# Editing a minibinder against a flavin reductase like protein

Our target is a flavin reductase like domain-containing protein from Planctomycetota.

Here is its sequence: MTSRNDWTPIERCGIGDLLDQIPSGVFLLTGAFGDMRGATLVRWVQQVASQPPMLVVAIEKGQPLSPIIRDSRGFALCLIAANDPVCTRLFKQIPEHTQDPMISIPCMKTPSGAPVPLRATAWFDCEIVRHFDIEADHEVYIGCIHHAGRNEALPSAVTNGAAKKRKSQTPKTKSAGTRLSTQTKSRPRRAR

And here is our starting minibinder: MSDYDRARRRLADGSAVSVGSDADVEVEIHENLDGRLMLTIIDEDGDVEAYELEPDDFQLSLA

Every structure and every change in binding we discuss is computed, not measured.

## H30Y, D57E and Q59D

We begin with H30Y, D57E and Q59D on the binder, and predicted binding is essentially unchanged. Position 30 lies on the second strand, and the other two sit in a loop. Neither this mutant nor the starting design can be placed reliably on the target, so we have no contacts to interpret. The start remains the incumbent, our best design so far.

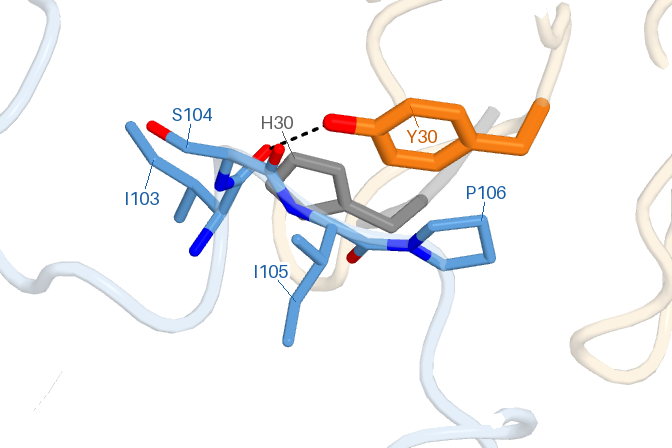
H30Y near target I103, S104, I105 and P106, with the old binder overlaid on the new pose, the old side chain gray, the new one orange and target residues blue. The close-ups each come from a single predicted structure, whose polar contacts are dashed; the text follows the consensus of the predictions, so the two can differ.

## R9V and G46I

Now take R9V with G46I, a pair that is computed to be unfavorable. The binding arrangement is still uncertain, so contacts cannot tell us why. Perhaps valine suits the binder's helix poorly, or its fourth strand needs glycine's flexibility. We keep neither edit.

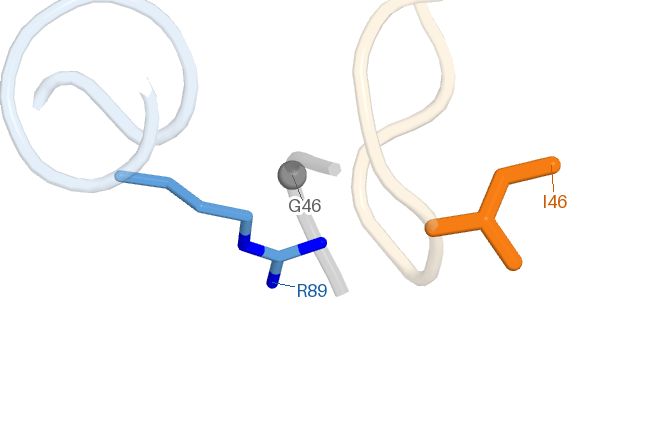
G46I near target R89, with the old binder overlaid on the new pose.

## R6Y, H30L and E31K

With R6Y in the helix and H30L and E31K on the second strand, predicted binding is weaker. Again there is no trustworthy complex to explain the result, and the incumbent stays.

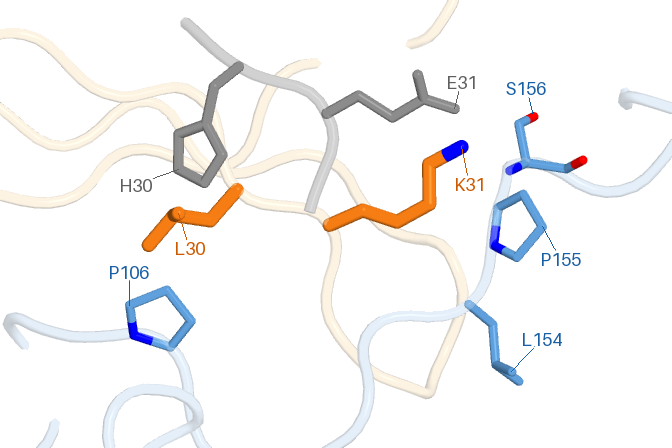
H30L and E31K near target P106, L154, P155 and S156, overlaid in the new pose.

## G20P and Q59D

The loop edits G20P and Q59D are favored by the calculation, and this mutant becomes the incumbent. The binder now has a defined position, with its H30 against target I105 and P106. Yet neither edited residue holds a steady contact. The effect may be indirect, perhaps through proline stiffening its loop.

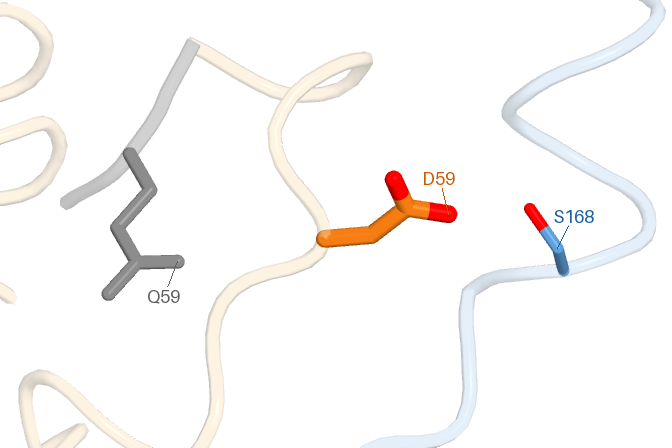
Q59D and target S168, overlaid in the new pose.

## H30Y and D57E

On this background, H30Y and D57E leave predicted binding about level, so we do not carry them forward. Binder Y30 keeps histidine's packing and adds hydrogen bonds to the target backbone at I103, S104 and I105 as the pose shifts. Binder position 57 finds no lasting partner either way. Extra hydrogen bonds, then, do not guarantee a gain.

Notice that this mutant differs from our first only by G20P, which points to proline as the source of the preceding improvement.

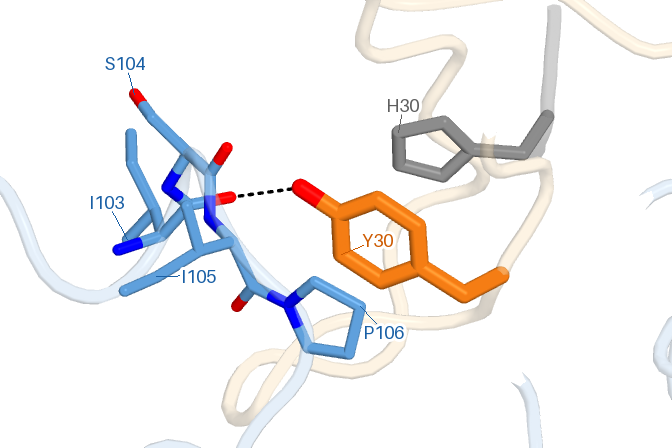
H30Y beside target I103 through P106, overlaid in the new pose.

## H30N, L33F and L53F

Combine H30N, L33F and L53F, and predicted binding is far weaker. In the incumbent, which we keep, H30 rests on target I105 and P106, while the binder's loop residue L33 nestles among target R37, M102, C107 and K109. Binder L53 has no regular contact. The mutant loses its defined position. Asparagine may offer too little surface, or phenylalanine too much bulk, but we cannot separate the edits.

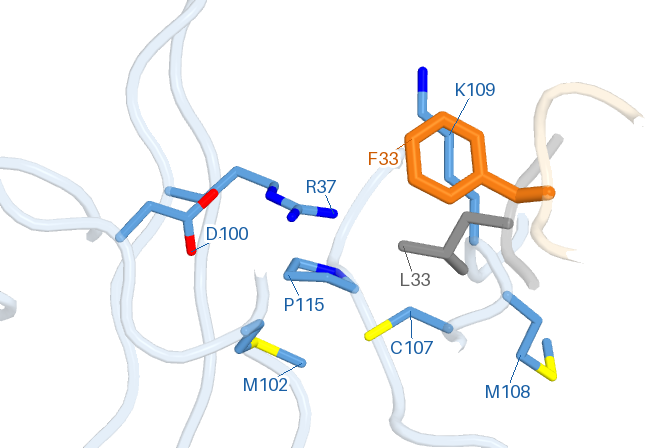
L33F among target R37, M102, C107, K109 and P115.

## H30Y, T40S, D57E and L60I

Next come H30Y, T40S, D57E and L60I, which together are computed to be favorable. All four enter the incumbent. Binder Y30 again bonds to the backbone of target I103 through I105, and binder I60 gains packing against target A163. On the third strand, S40 only grazes target S104, where threonine made a hydrogen bond. The pose shifts, and binder I42 leaves target V86.

Since H30Y and D57E made little difference by themselves, T40S or L60I probably matters, perhaps in concert with them.

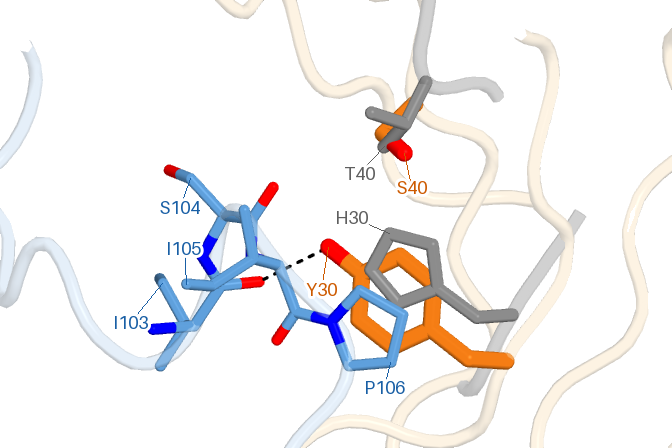
H30Y and T40S beside target I103 through P106.

## V25E and S61E

Predicted binding is stronger with V25E and S61E, and we carry both loop edits forward. Neither original residue engaged the target consistently. In the adjusted pose, binder E61 packs against target N160 and hydrogen-bonds to it, while binder E25 remains unpartnered. The longer reach of glutamate may help, as may the added negative charge near a target rich in lysine and arginine.

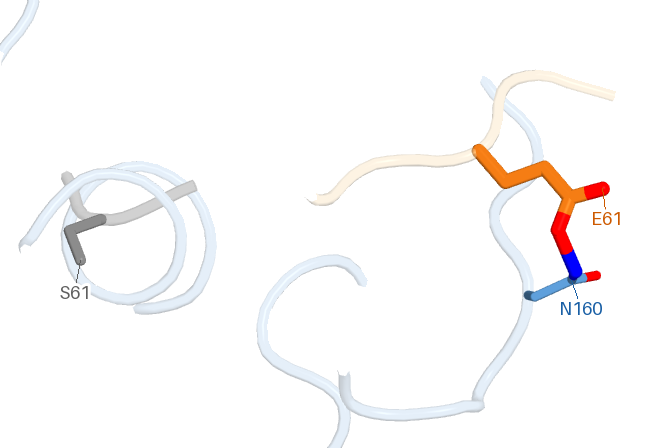
S61E beside target N160, overlaid in the new pose.

## N32W, L33I and V48L

The mutant carrying N32W, L33I and V48L is strongly disfavored by the calculation. All three edits alter contact residues: binder N32 lies against target I103, binder L33 against target R37, C107, K109 and P115, and binder V48 against target S104 and I105. Afterward, no dependable pose remains. Tryptophan may crowd the interface, and even modest changes in shape could spoil a close fit. The incumbent stands.

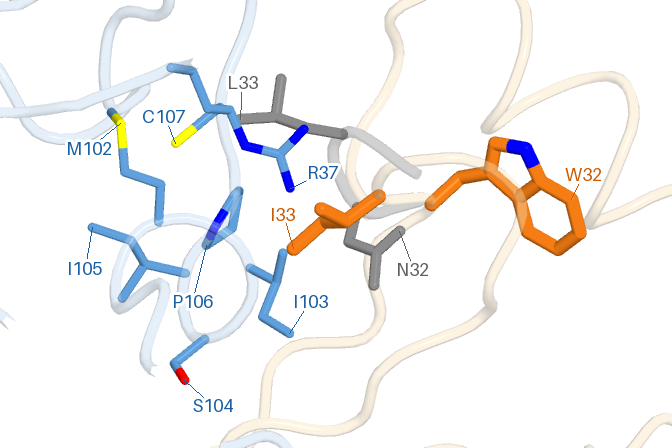
L33I and N32W near target R37 and M102 through C107, with the mutant overlaid on the earlier pose.

## E28M

E28M, on the second strand, is computed to be roughly neutral. Methionine preserves glutamate's packing against target P106 and L154 but gives up its salt bridge to target R119. As the binder shifts, its S40 gains a hydrogen bond to the backbone of target S104. The salt bridge may be dispensable, or its loss may be offset. We keep E28.

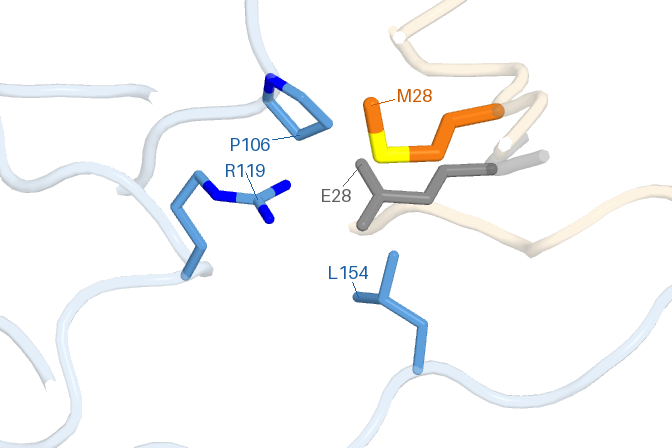
E28M with target P106, R119 and L154.

## L33E

L33E alone makes predicted binding far weaker. Leucine was packed among target R37, C107, K109 and P115, and with glutamate the binder can no longer be placed with confidence. You might expect the arginine and lysine to welcome an acid. But their side chains also have long hydrocarbon stems, and this site appears to prefer a nonpolar partner. Leucine stays.

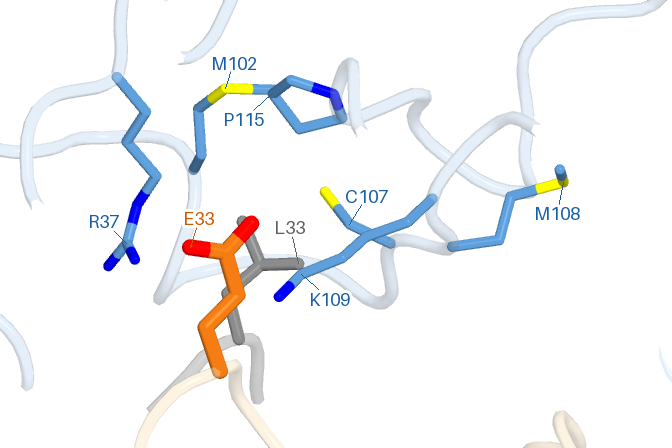
L33E among target R37, C107, K109 and P115, overlaid on the earlier pose.

## R36E

R36E reverses a charge on the third strand, and the calculation favors it, giving us a new incumbent. Arginine had no stable partner, whereas glutamate forms a salt bridge with target K172. The pose adjusts, bringing binder M38 against that lysine and binder D47 against target R89 and S175. Here a single edit earns the credit, plausibly by replacing repulsion with attraction near the target's basic tail.

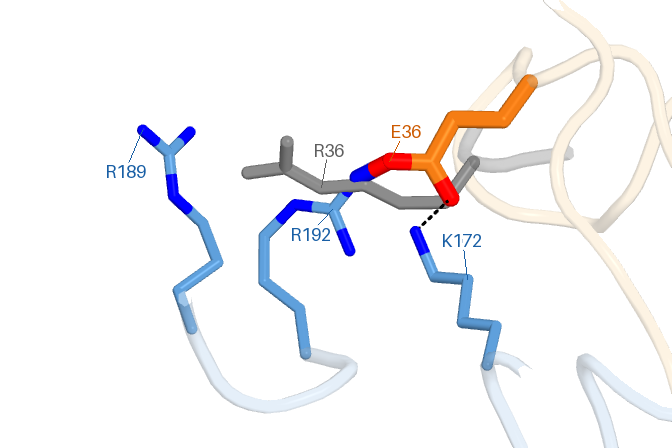
R36E with target K172, R189 and R192.

## V48E and I60V

Together, V48E and I60V are computed to be highly unfavorable, and we drop both. Binder V48, on the fourth strand, packed against target S104 and I105 and used its backbone to bond with target S175. Binder I60 touched target A163. The mutant has no reliable placement. Burying a charge at position 48 is a likely cause, although shortening residue 60 may contribute.

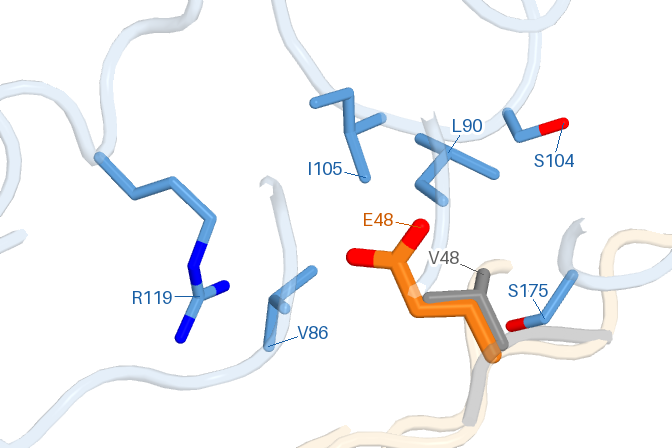
V48E near target V86, S104, I105 and S175, overlaid on the earlier pose.

## L33S, A50Y and E52Q

With L33S, A50Y and E52Q, predicted binding is much weaker, so the incumbent holds. Binder L33 lay against target R37, C107 and K109. Binder A50 touched target S104 and paired its backbone with target K172 and T173, while binder E52 formed a salt bridge to that same lysine. Now the whole pose is uncertain. Any of the edits could be responsible, since serine removes nonpolar surface, tyrosine adds bulk and glutamine removes a charge.

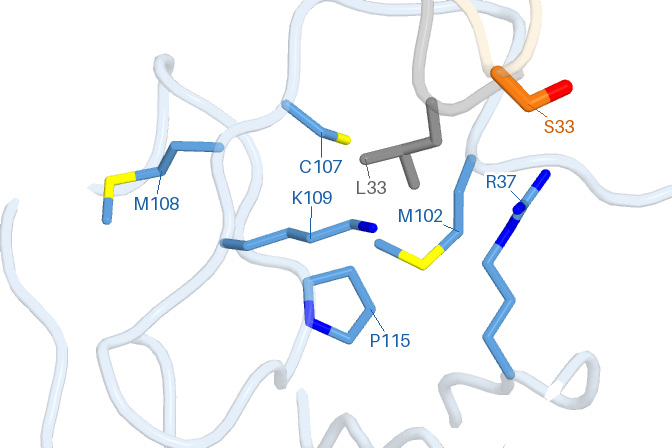
L33S among target R37, C107 and K109, overlaid on the earlier pose.

## E31V, N32D and M38S

The combination of E31V, N32D and M38S is computed to be favorable and becomes the incumbent. Binder D32 keeps asparagine's contact with target I103 and adds a salt bridge to target K174. Binder S38 hydrogen-bonds to K174 too, whereas methionine leaned on target K172. Binder position 31 has no steady contact before or after.

As the pose moves, binder L33 gains target M102 and P115, while binder E36 loses its bridge to target K172. Two polar groups converging on one lysine could explain the gain, but no edit is tested alone.

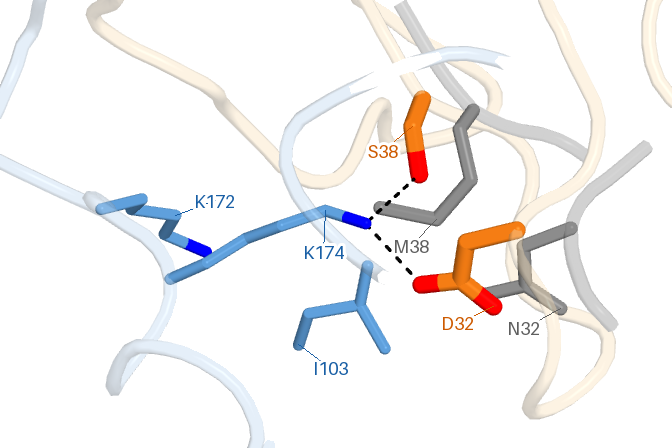
N32D and M38S with target I103, K172 and K174.

## P20S and D47W

The calculation strongly disfavors P20S with D47W, and we keep neither. Binder D47 formed a salt bridge with target R89, whereas tryptophan packs against target R89 and K185 without balancing their charge. Binder S20 loses proline's glancing contact with target A157. In the shifted pose, binder Y30 and I42 also lose packing against target I103 and V86, respectively. The missing charge, a looser loop or both may be to blame.

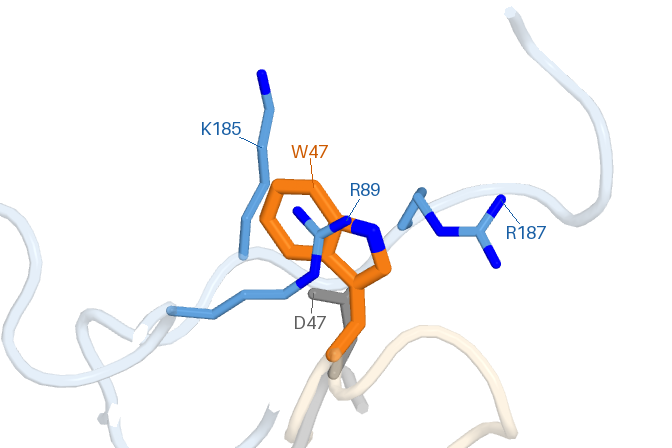
D47W with target R89, K185 and R187.

## L33E on the current incumbent

We revisit L33E, and predicted binding is again far weaker. This time we have a pose to inspect. Glutamate does form a salt bridge with target R37, but it abandons target M102, C107, K109 and P115. Binder D34 loses its own bridge to that arginine, and binder Y30 and D32 lose packing against target I103. The new charge pair apparently cannot repay those losses, so leucine remains.

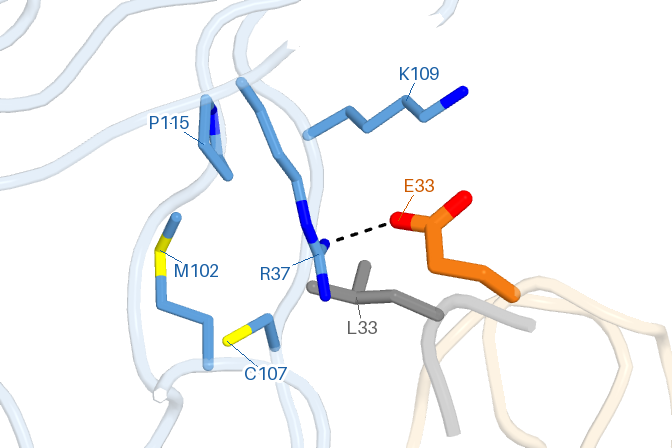
L33E among target R37, M102, C107, K109 and P115.

## A16S and D47N

A16S and D47N together are computed to be unfavorable, leaving the incumbent in place. In its binder loop, A16 touched target P106 and L154, and serine retains only P106. Binder N47 trades the salt bridge with target R89 for a hydrogen bond. The binder also shifts, so its V17 leaves target A157 and its S18 loses backbone pairing with target P155 and A157. Either the added polarity or the lost charge could matter.

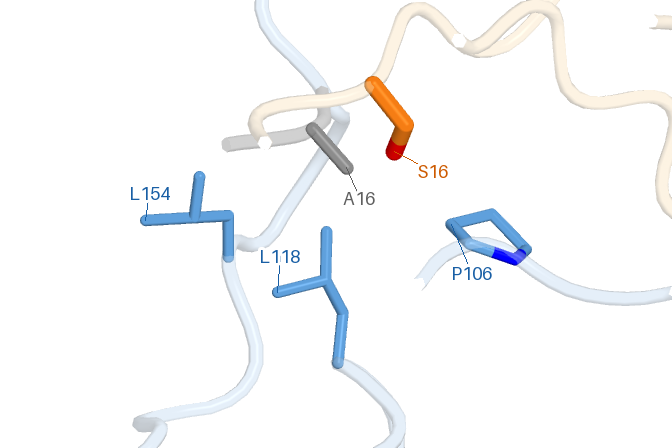
A16S with target P106, L118 and L154.

## The accumulated edits

Our overall best design carries G20P, V25E, H30Y, E31V, N32D, R36E, M38S, T40S, D57E, Q59D, L60I and S61E. Its predicted binding is far stronger than that of the start, and its interface is modelled with confidence.

Here is its sequence: MSDYDRARRRLADGSAVSVPSDADEEVEIYVDLDGELSLSIIDEDGDVEAYELEPDEFDIELA

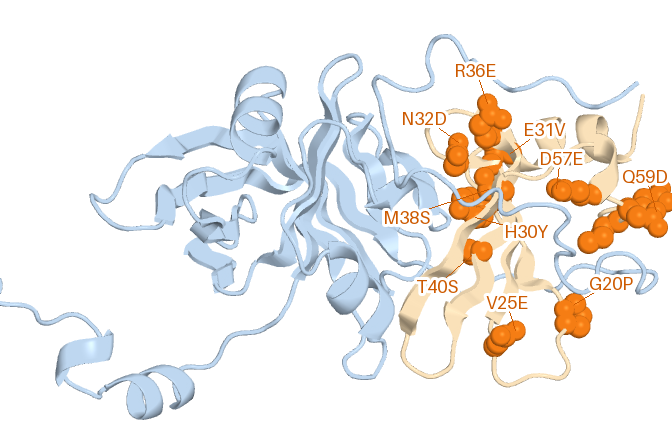
The whole final complex, with the target pale blue, the binder pale orange and side chains that differ from the start as orange spheres.

## What this target wants

So what do the predictions favor? First, they favor close packing around target M102 through K109. The clearest preference is for leucine at binder position 33: glutamate is strongly disfavored there, as are the combinations containing phenylalanine, isoleucine or serine. Binder A16, Y30, V48 and A50 extend this surface, although tyrosine shows no clear advantage over histidine at position 30.

Second, they favor acids around that packing. Binder D32, D34, D47 and E54 meet target K174, R37, R89 and K172, respectively, and the small, polar binder S38 also reaches K174. Glutamate is preferred to arginine at binder position 36. Binder E26 and E28 pair with target R119, though position 28 tolerates methionine.

Third, backbone shape appears to count, with proline at binder position 20 and binder S18 pairing with target P155 and A157.

The predictions argue against charge at binder position 33 and, more tentatively because those edits came in groups, against charge at 48, bulky rings at 32 or 50, polarity at 16 and removing the acid at 47. They favor keeping the packed positions nonpolar and closely fitted, and placing negative charge where it reaches a lysine or arginine without disturbing that fit.